# Mutating a nanobody against PTS sugar transporter subunit IIA

The target is PTS sugar transporter subunit IIA from Tetragenococcus halophilus.

Target sequence: MFKSITRKELNDNKTKNTTIPLYPLAKGKLKDIEEVDDSVYSNKTLGDGFAVTPFEGNVYSPVDGKIVSLFPTKHAIGIQDENKIEYLIHIGIDTIDLNGHGFHNTVKLNQNVKAGDLLTEIDLNYILTKKKTTDILFITLSPNLIESLDLIDDKKVGLNELIGKIILK

Starting nanobody, numbered sequentially along the chain: EVQLVESGGGLVQTGGSLRLSCTASGSISSFVSMGWYRQVPGTQYELVAGILIGGSTRYEDSVKGRFTISRDNAKNTLYLQMNSLKPEDTGMYYCAGFDIDAEAFSWGQGTQVTVSS

All structures here, and the effects judged from their interfaces, are computational predictions rather than measurements.

## 1. S30L+R58S

The binder's Ser30, in CDR1, grazes target Phe71, while its Arg58, in CDR2, rests against and hydrogen-bonds to target Asn144. What do leucine at 30 and serine at 58 do together?

Result: The pair is predicted to be neutral, so the starting design remains the baseline. Leu30 packs against Phe71, but Ser58 hardly reaches Asn144, and some CDR3 packing is lost. Gains and losses may cancel.

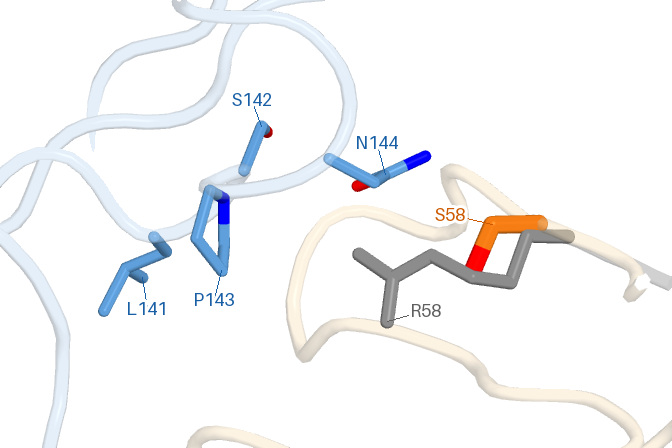
R58S beside target Leu141 to Asn144, with the old side chain gray, the new one orange and target residues blue. Each close-up shows one of several predicted models, with close polar atoms joined by dashes; some don't hold up in repeat predictions, and the text doesn't count them.

## 2. F98V

In CDR3, Phe98 lies against target Val40 and Leu46. How does valine fare in its place?

Result: Predicted affinity is lower, and Phe98 stays. The mutant has no reliably modelled pose, but valine is probably too short to cover this hydrophobic patch.

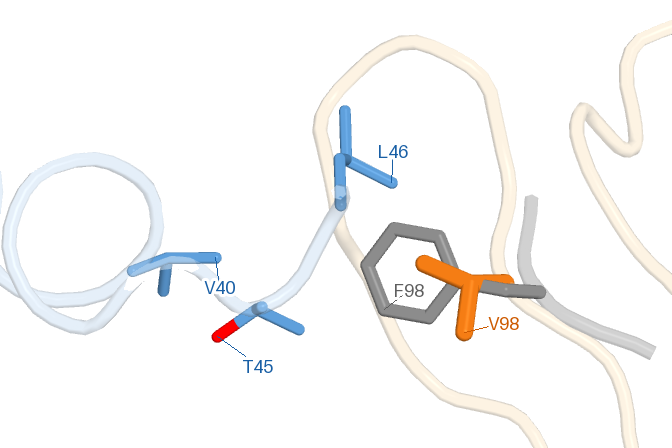
F98V near target Val40, Thr45 and Leu46.

## 3. G54K

Gly54 in CDR2 hydrogen-bonds through its backbone to target Glu86. What follows from placing a lysine here, beside that acid?

Result: A large predicted loss rules the mutation out, and the binding pose is uncertain. The loop may need glycine's small size or backbone freedom more than it could profit from an opposite charge.

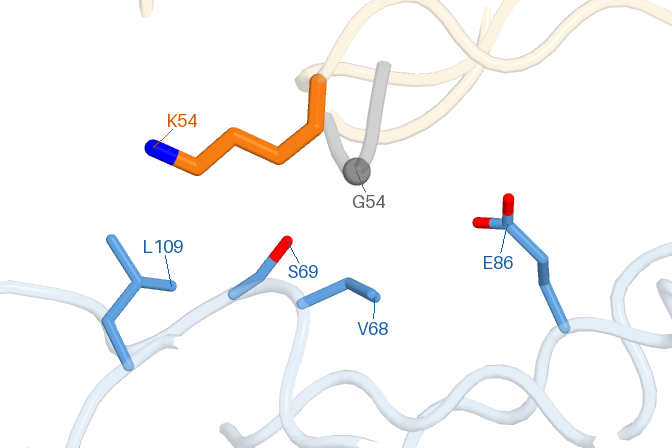
G54K near target Val68, Ser69, Glu86 and Leu109.

## 4. G55Y+S56N

The backbones of binder Gly55 and Ser56 also hydrogen-bond to target Glu86, and Ser56 bonds further to target Gln80, Glu86 and the Lys84 backbone. What is the effect of tyrosine and asparagine here?

Result: The pair is predicted to be deleterious and is dropped. No dependable pose emerges. Larger residues may disturb this closely fitted turn, though neither mutation can be blamed alone.

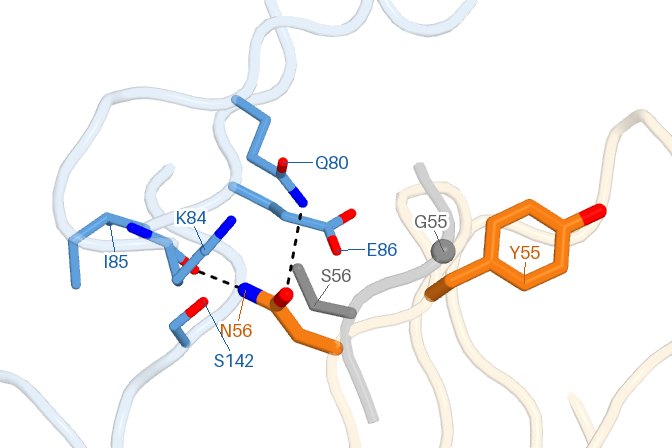
G55Y+S56N near target Gln80, Lys84, Glu86 and Ser142.

## 5. F105Y

Phe105 in CDR3 only brushes target Thr45. Does adding a hydroxyl to its ring matter?

Result: The mutation is predicted to be beneficial and enters the baseline. Tyr105 still only brushes Thr45, so the contacts do not explain the gain.

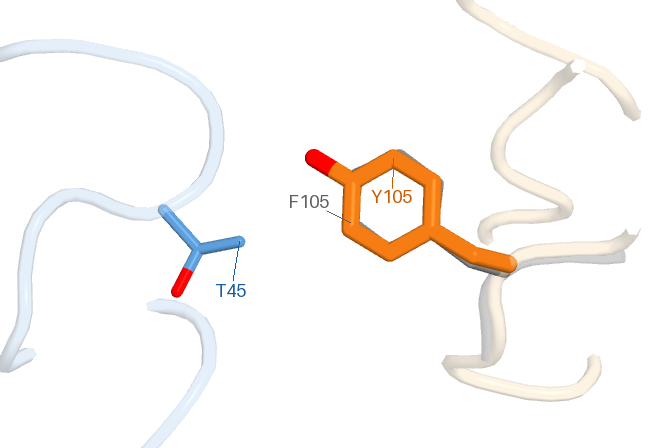
F105Y beside target Thr45.

## 6. S33R

Ser33 in CDR1 has no consistent contact with the target. What happens when it becomes a long, positively charged arginine?

Result: Predicted affinity is much higher, and S33R is carried forward. Arg33 hydrogen-bonds to the backbones of target Leu46 and Leu141 and packs against Leu46. Elsewhere, binder Ser30 settles against target Phe71, while binder Arg58 loses its hydrogen bond. Arginine probably spans a gap that serine cannot, bringing its donor groups to backbone carbonyls.

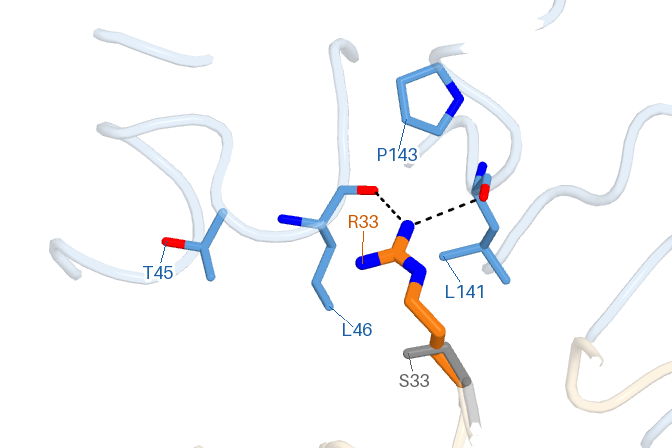
S33R near target Thr45, Leu46, Leu141 and Pro143.

## 7. S56A

Binder Ser56 hydrogen-bonds to target Gln80, Glu86 and the Lys84 backbone. What does removing its hydroxyl do?

Result: Predicted affinity is about the same, and the baseline keeps serine. Ala56 gives up the side-chain hydrogen bonds but retains the backbone bond and packing with Glu86. The hydroxyl's bonds may only just repay the cost of taking it out of water.

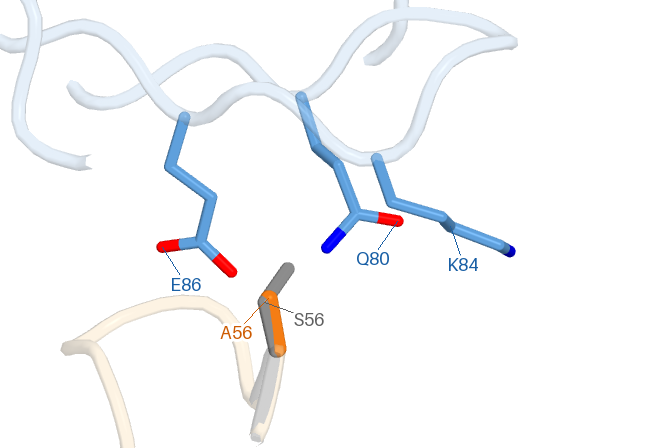
S56A near target Gln80, Lys84 and Glu86.

## 8. L52F

Leu52 in CDR2 sits against target Glu86 and Leu141. How does phenylalanine compare?

Result: It is predicted to be strongly deleterious and is discarded. The mutant cannot be placed on the target with confidence. A rigid ring may crowd this spot and displace the neighbouring turn from Glu86.

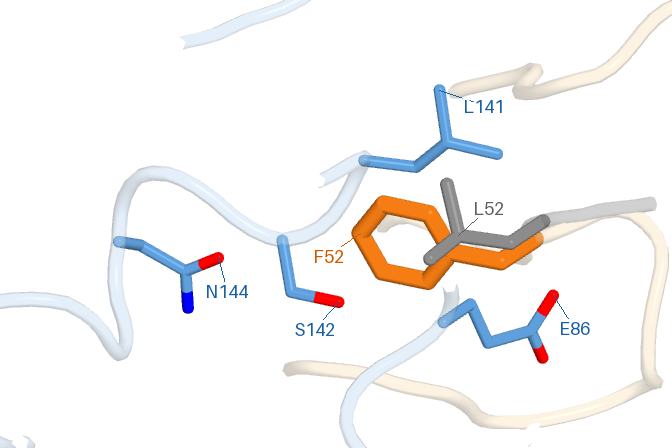
L52F near target Glu86, Leu141, Ser142 and Asn144.

## 9. L52V

What if the same binder leucine, touching target Glu86 and Leu141, becomes the smaller valine?

Result: This is a predicted loss, so Leu52 remains. Valine touches the same partners, leaving the cause unclear. Its branching next to the backbone may suit the site poorly.

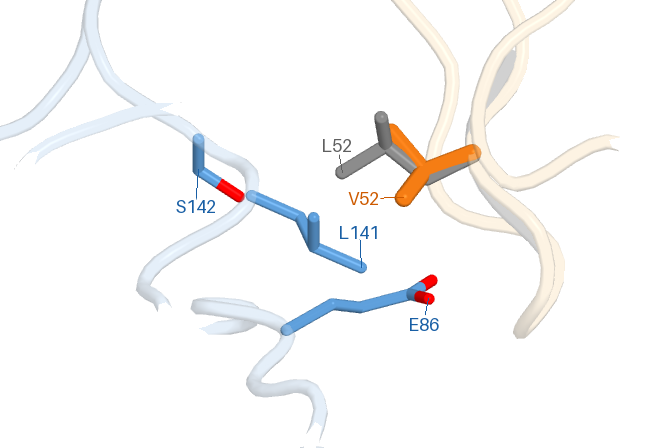
L52V near target Glu86, Leu141 and Ser142.

## 10. I100F

Ile100 in CDR3 nestles among target Tyr41, Leu46, Phe71 and Leu88. What does phenylalanine do in this hydrophobic setting?

Result: Predicted affinity is far lower, and the baseline stands. Phe100 keeps those partners and adds target His75, Ala76 and His90. However, binder Asp101 loses its hydrogen bond to His75, and binder Ser30 and Glu103 lose packing. The ring seems to make room for itself at its neighbours' expense.

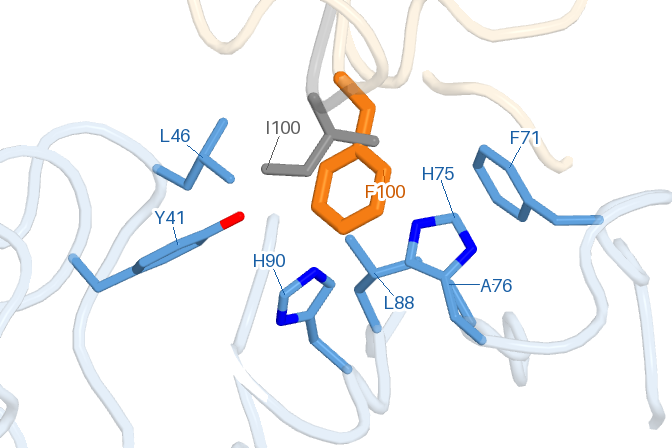
I100F among target Tyr41, Leu46, Phe71, His75, Leu88 and His90.

## 11. R33L

Binder Arg33 leans on target Leu46 and hydrogen-bonds to the target backbone there and at Leu141. How does a purely hydrophobic leucine perform?

Result: The predicted loss is large, and Arg33 is retained. No trustworthy pose is found. Leucine is shorter and has no side-chain donors, which suggests that this position needs reach and a polar tip.

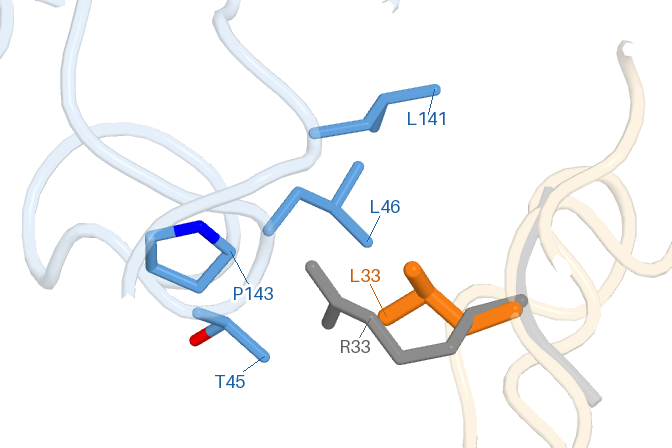
R33L near target Thr45, Leu46, Leu141 and Pro143.

## 12. R58F+D101Y

Binder Arg58 now simply rests on target Asn144. Asp101 in CDR3 touches target Phe71 and Ile96 and hydrogen-bonds to His75. What if both binder residues become aromatic?

Result: The pair gives a predicted gain and joins the baseline. Phe58 packs against Asn144 and Tyr101 against Ile96, while binder Glu103 gains packing and a hydrogen bond with target Tyr41. The His75 bond disappears, as does the bond from binder Arg33 to target Leu141. The new contacts may outweigh these losses, but this mutant cannot separate the two mutations.

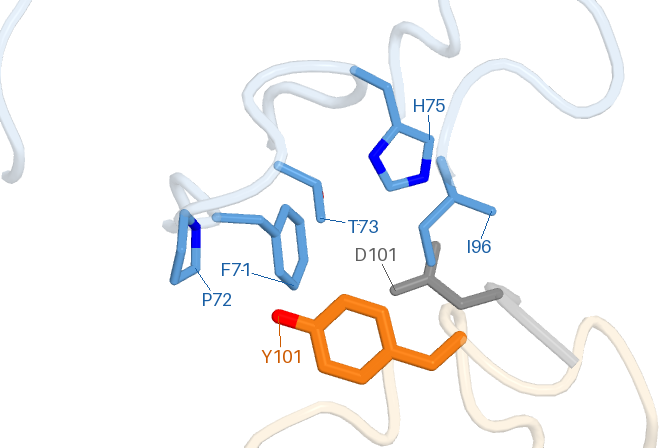
D101Y near target Phe71, Pro72, Thr73, His75 and Ile96.

## 13. Y101D

Binder Tyr101 lies against target Ile96. What happens if aspartate returns while binder Phe58 stays?

Result: The reversal is predicted to be deleterious, so Tyr101 is kept. The hydrogen bonds to target His75 and Leu141 return, but the one between binder Glu103 and target Tyr41 goes. Tyrosine therefore contributes in its own right, perhaps because a ring suits the surface of Ile96 better than a charge does.

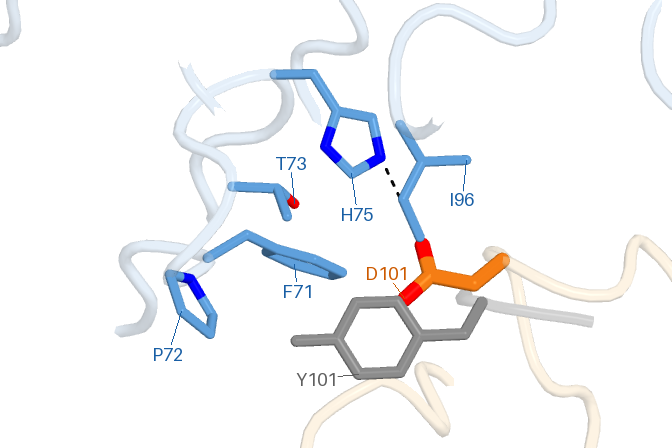
Y101D near target Phe71, Pro72, Thr73, His75 and Ile96.

## 14. L52A+I100L

In this baseline, binder Leu52 contacts target Glu86, Leu141 and Ser142, and binder Ile100 contacts target Phe71. What comes of trimming one to alanine and reshaping the other to leucine?

Result: The combination is predicted to be neutral and is not adopted. Ala52 loses Ser142, Leu100 adds target Leu88 and His90, and binder Val32 and Phe58 gain packing. Each mutation may be tolerated, or one may offset the other.

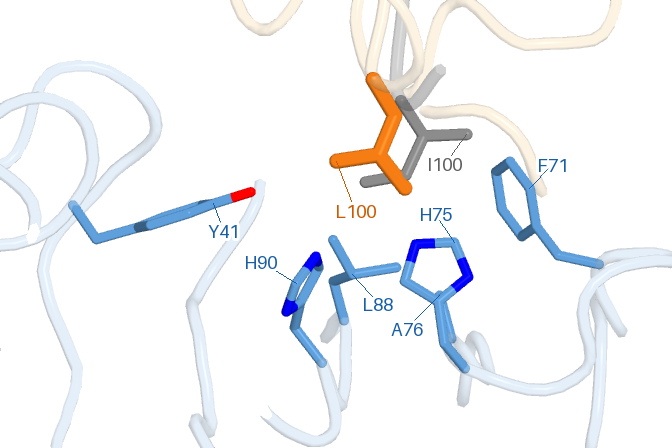
I100L among target Tyr41, Phe71, His75, Leu88 and His90.

## 15. I53L

Ile53 in CDR2 covers target Ser69 and Phe71. Does switching to its isomer, leucine, make a difference?

Result: Predicted affinity falls, and isoleucine stays. Leu53 has the same partners, and binder Val32 and Ile100 even gain packing, so the contacts offer no explanation. Isoleucine's shape may simply fit this surface more closely.

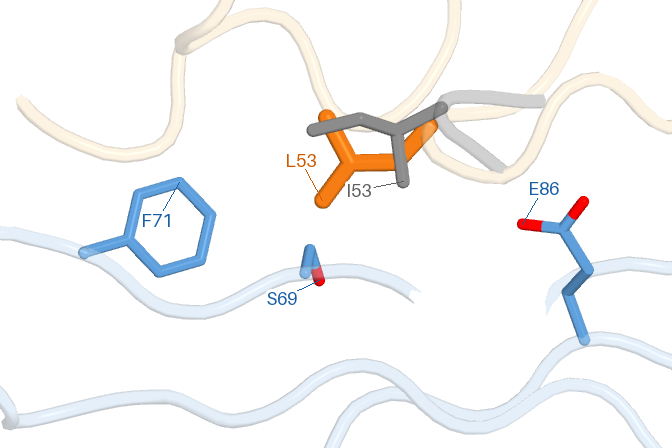
I53L near target Ser69, Phe71 and Glu86.

## 16. F58Y

Binder Phe58 rests on target Asn144. What does tyrosine change?

Result: Predicted affinity hardly moves, and the baseline keeps Phe58. Tyr58 lies against target Pro143 instead, and binder Arg33 regains its bond to the backbone of target Leu141. This part of the target appears to accept either ring.

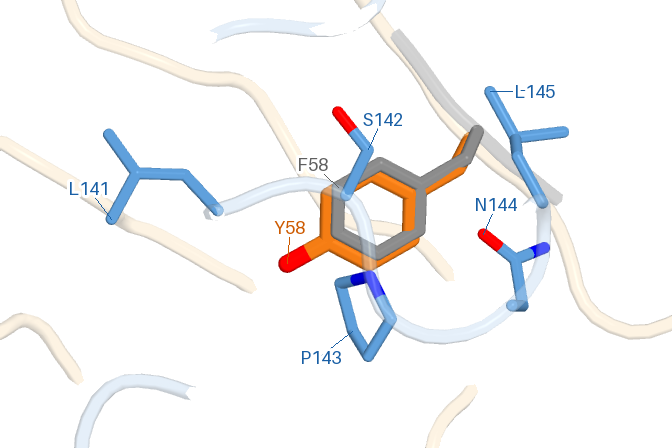
F58Y beside target Leu141 to Leu145.

## 17. V32T

Val32 in CDR1 packs against target Leu46. How does threonine, similar in shape but polar, compare?

Result: The mutation is predicted to be deleterious and is set aside. Thr32 only skims target Leu46, Leu88 and Leu141, and binder Glu103 loses a hydrogen bond to target His90. A hydroxyl is probably a poor match for these leucine side chains, which offer it no bonding partner.

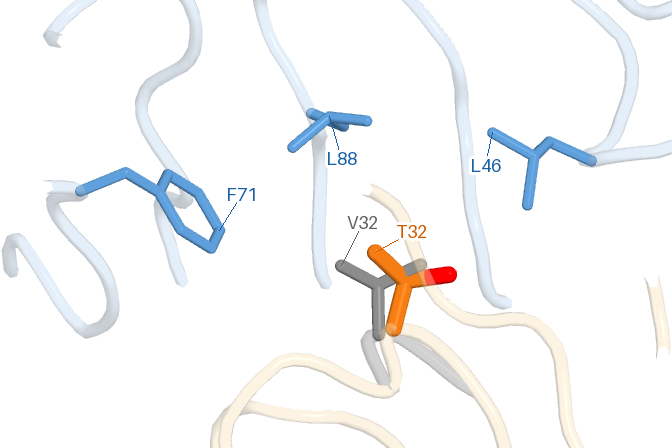
V32T near target Leu46, Phe71 and Leu88.

## 18. G54L+I100Y

The backbone of binder Gly54 bonds to target Glu86, and binder Ile100 touches target Phe71. What do leucine and tyrosine do at these positions?

Result: Together they bring a large predicted loss, leaving the baseline unchanged, and the pose is unresolved. Either could be responsible, since G54K and I100F each suggest little tolerance for added bulk.

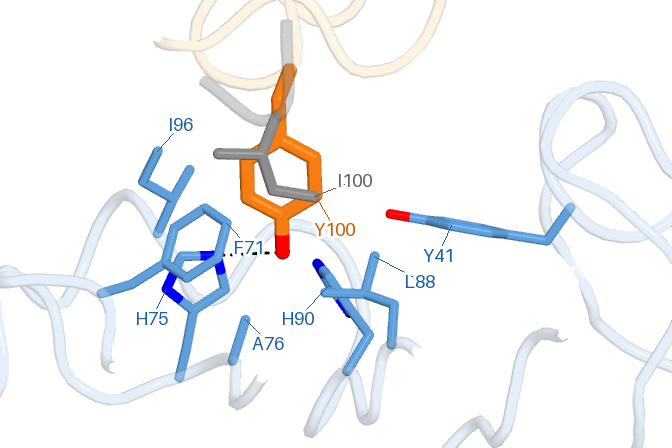
I100Y among target Tyr41, Phe71, His75, Leu88, His90 and Ile96.

## The final design and what the predictions favor

The best design carries S33R+R58F+D101Y+F105Y. Its interface is modelled with confidence, and its predicted affinity is far higher than that of the starting nanobody.

Final sequence: EVQLVESGGGLVQTGGSLRLSCTASGSISSFVRMGWYRQVPGTQYELVAGILIGGSTFYEDSVKGRFTISRDNAKNTLYLQMNSLKPEDTGMYYCAGFDIYAEAYSWGQGTQVTVSS

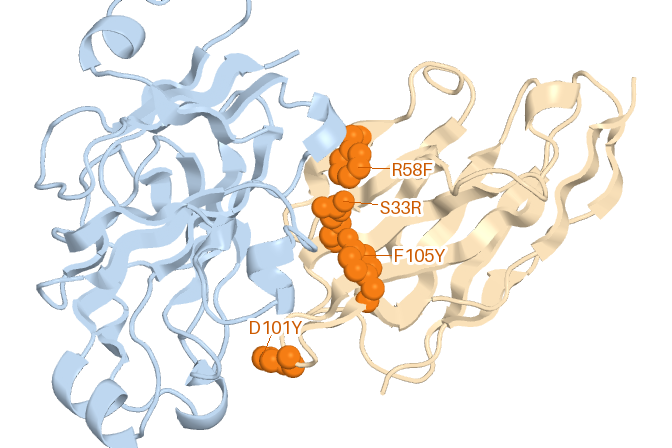
The final complex, with the target pale blue, the binder pale orange and side chains that differ from the start as orange spheres.

Against the target's hydrophobic surface around Val40, Leu46 and Phe71, the predictions favor nonpolar binder side chains of particular shapes: valine at 32, isoleucine at 53, phenylalanine at 98 and an aliphatic residue at 100. They favor arginine at 33 to reach the target backbone, tyrosine at 101 against target Ile96 and, for less clear reasons, tyrosine at 105 beside target Thr45.

Around target Glu86, they favor a compact CDR2 turn that bonds through its backbone, with Leu52, Gly54, Gly55 and a small residue at 56, either serine or alanine. Binder position 58 is more permissive, accepting phenylalanine or tyrosine.

The binder changes to avoid, by these predictions, are aromatic rings at 52 or 100, bulk in the glycine turn and replacement of Arg33 by a short or nonpolar residue. Valine at 52 or 98, leucine at 53 and a polar threonine at 32 are also disfavored.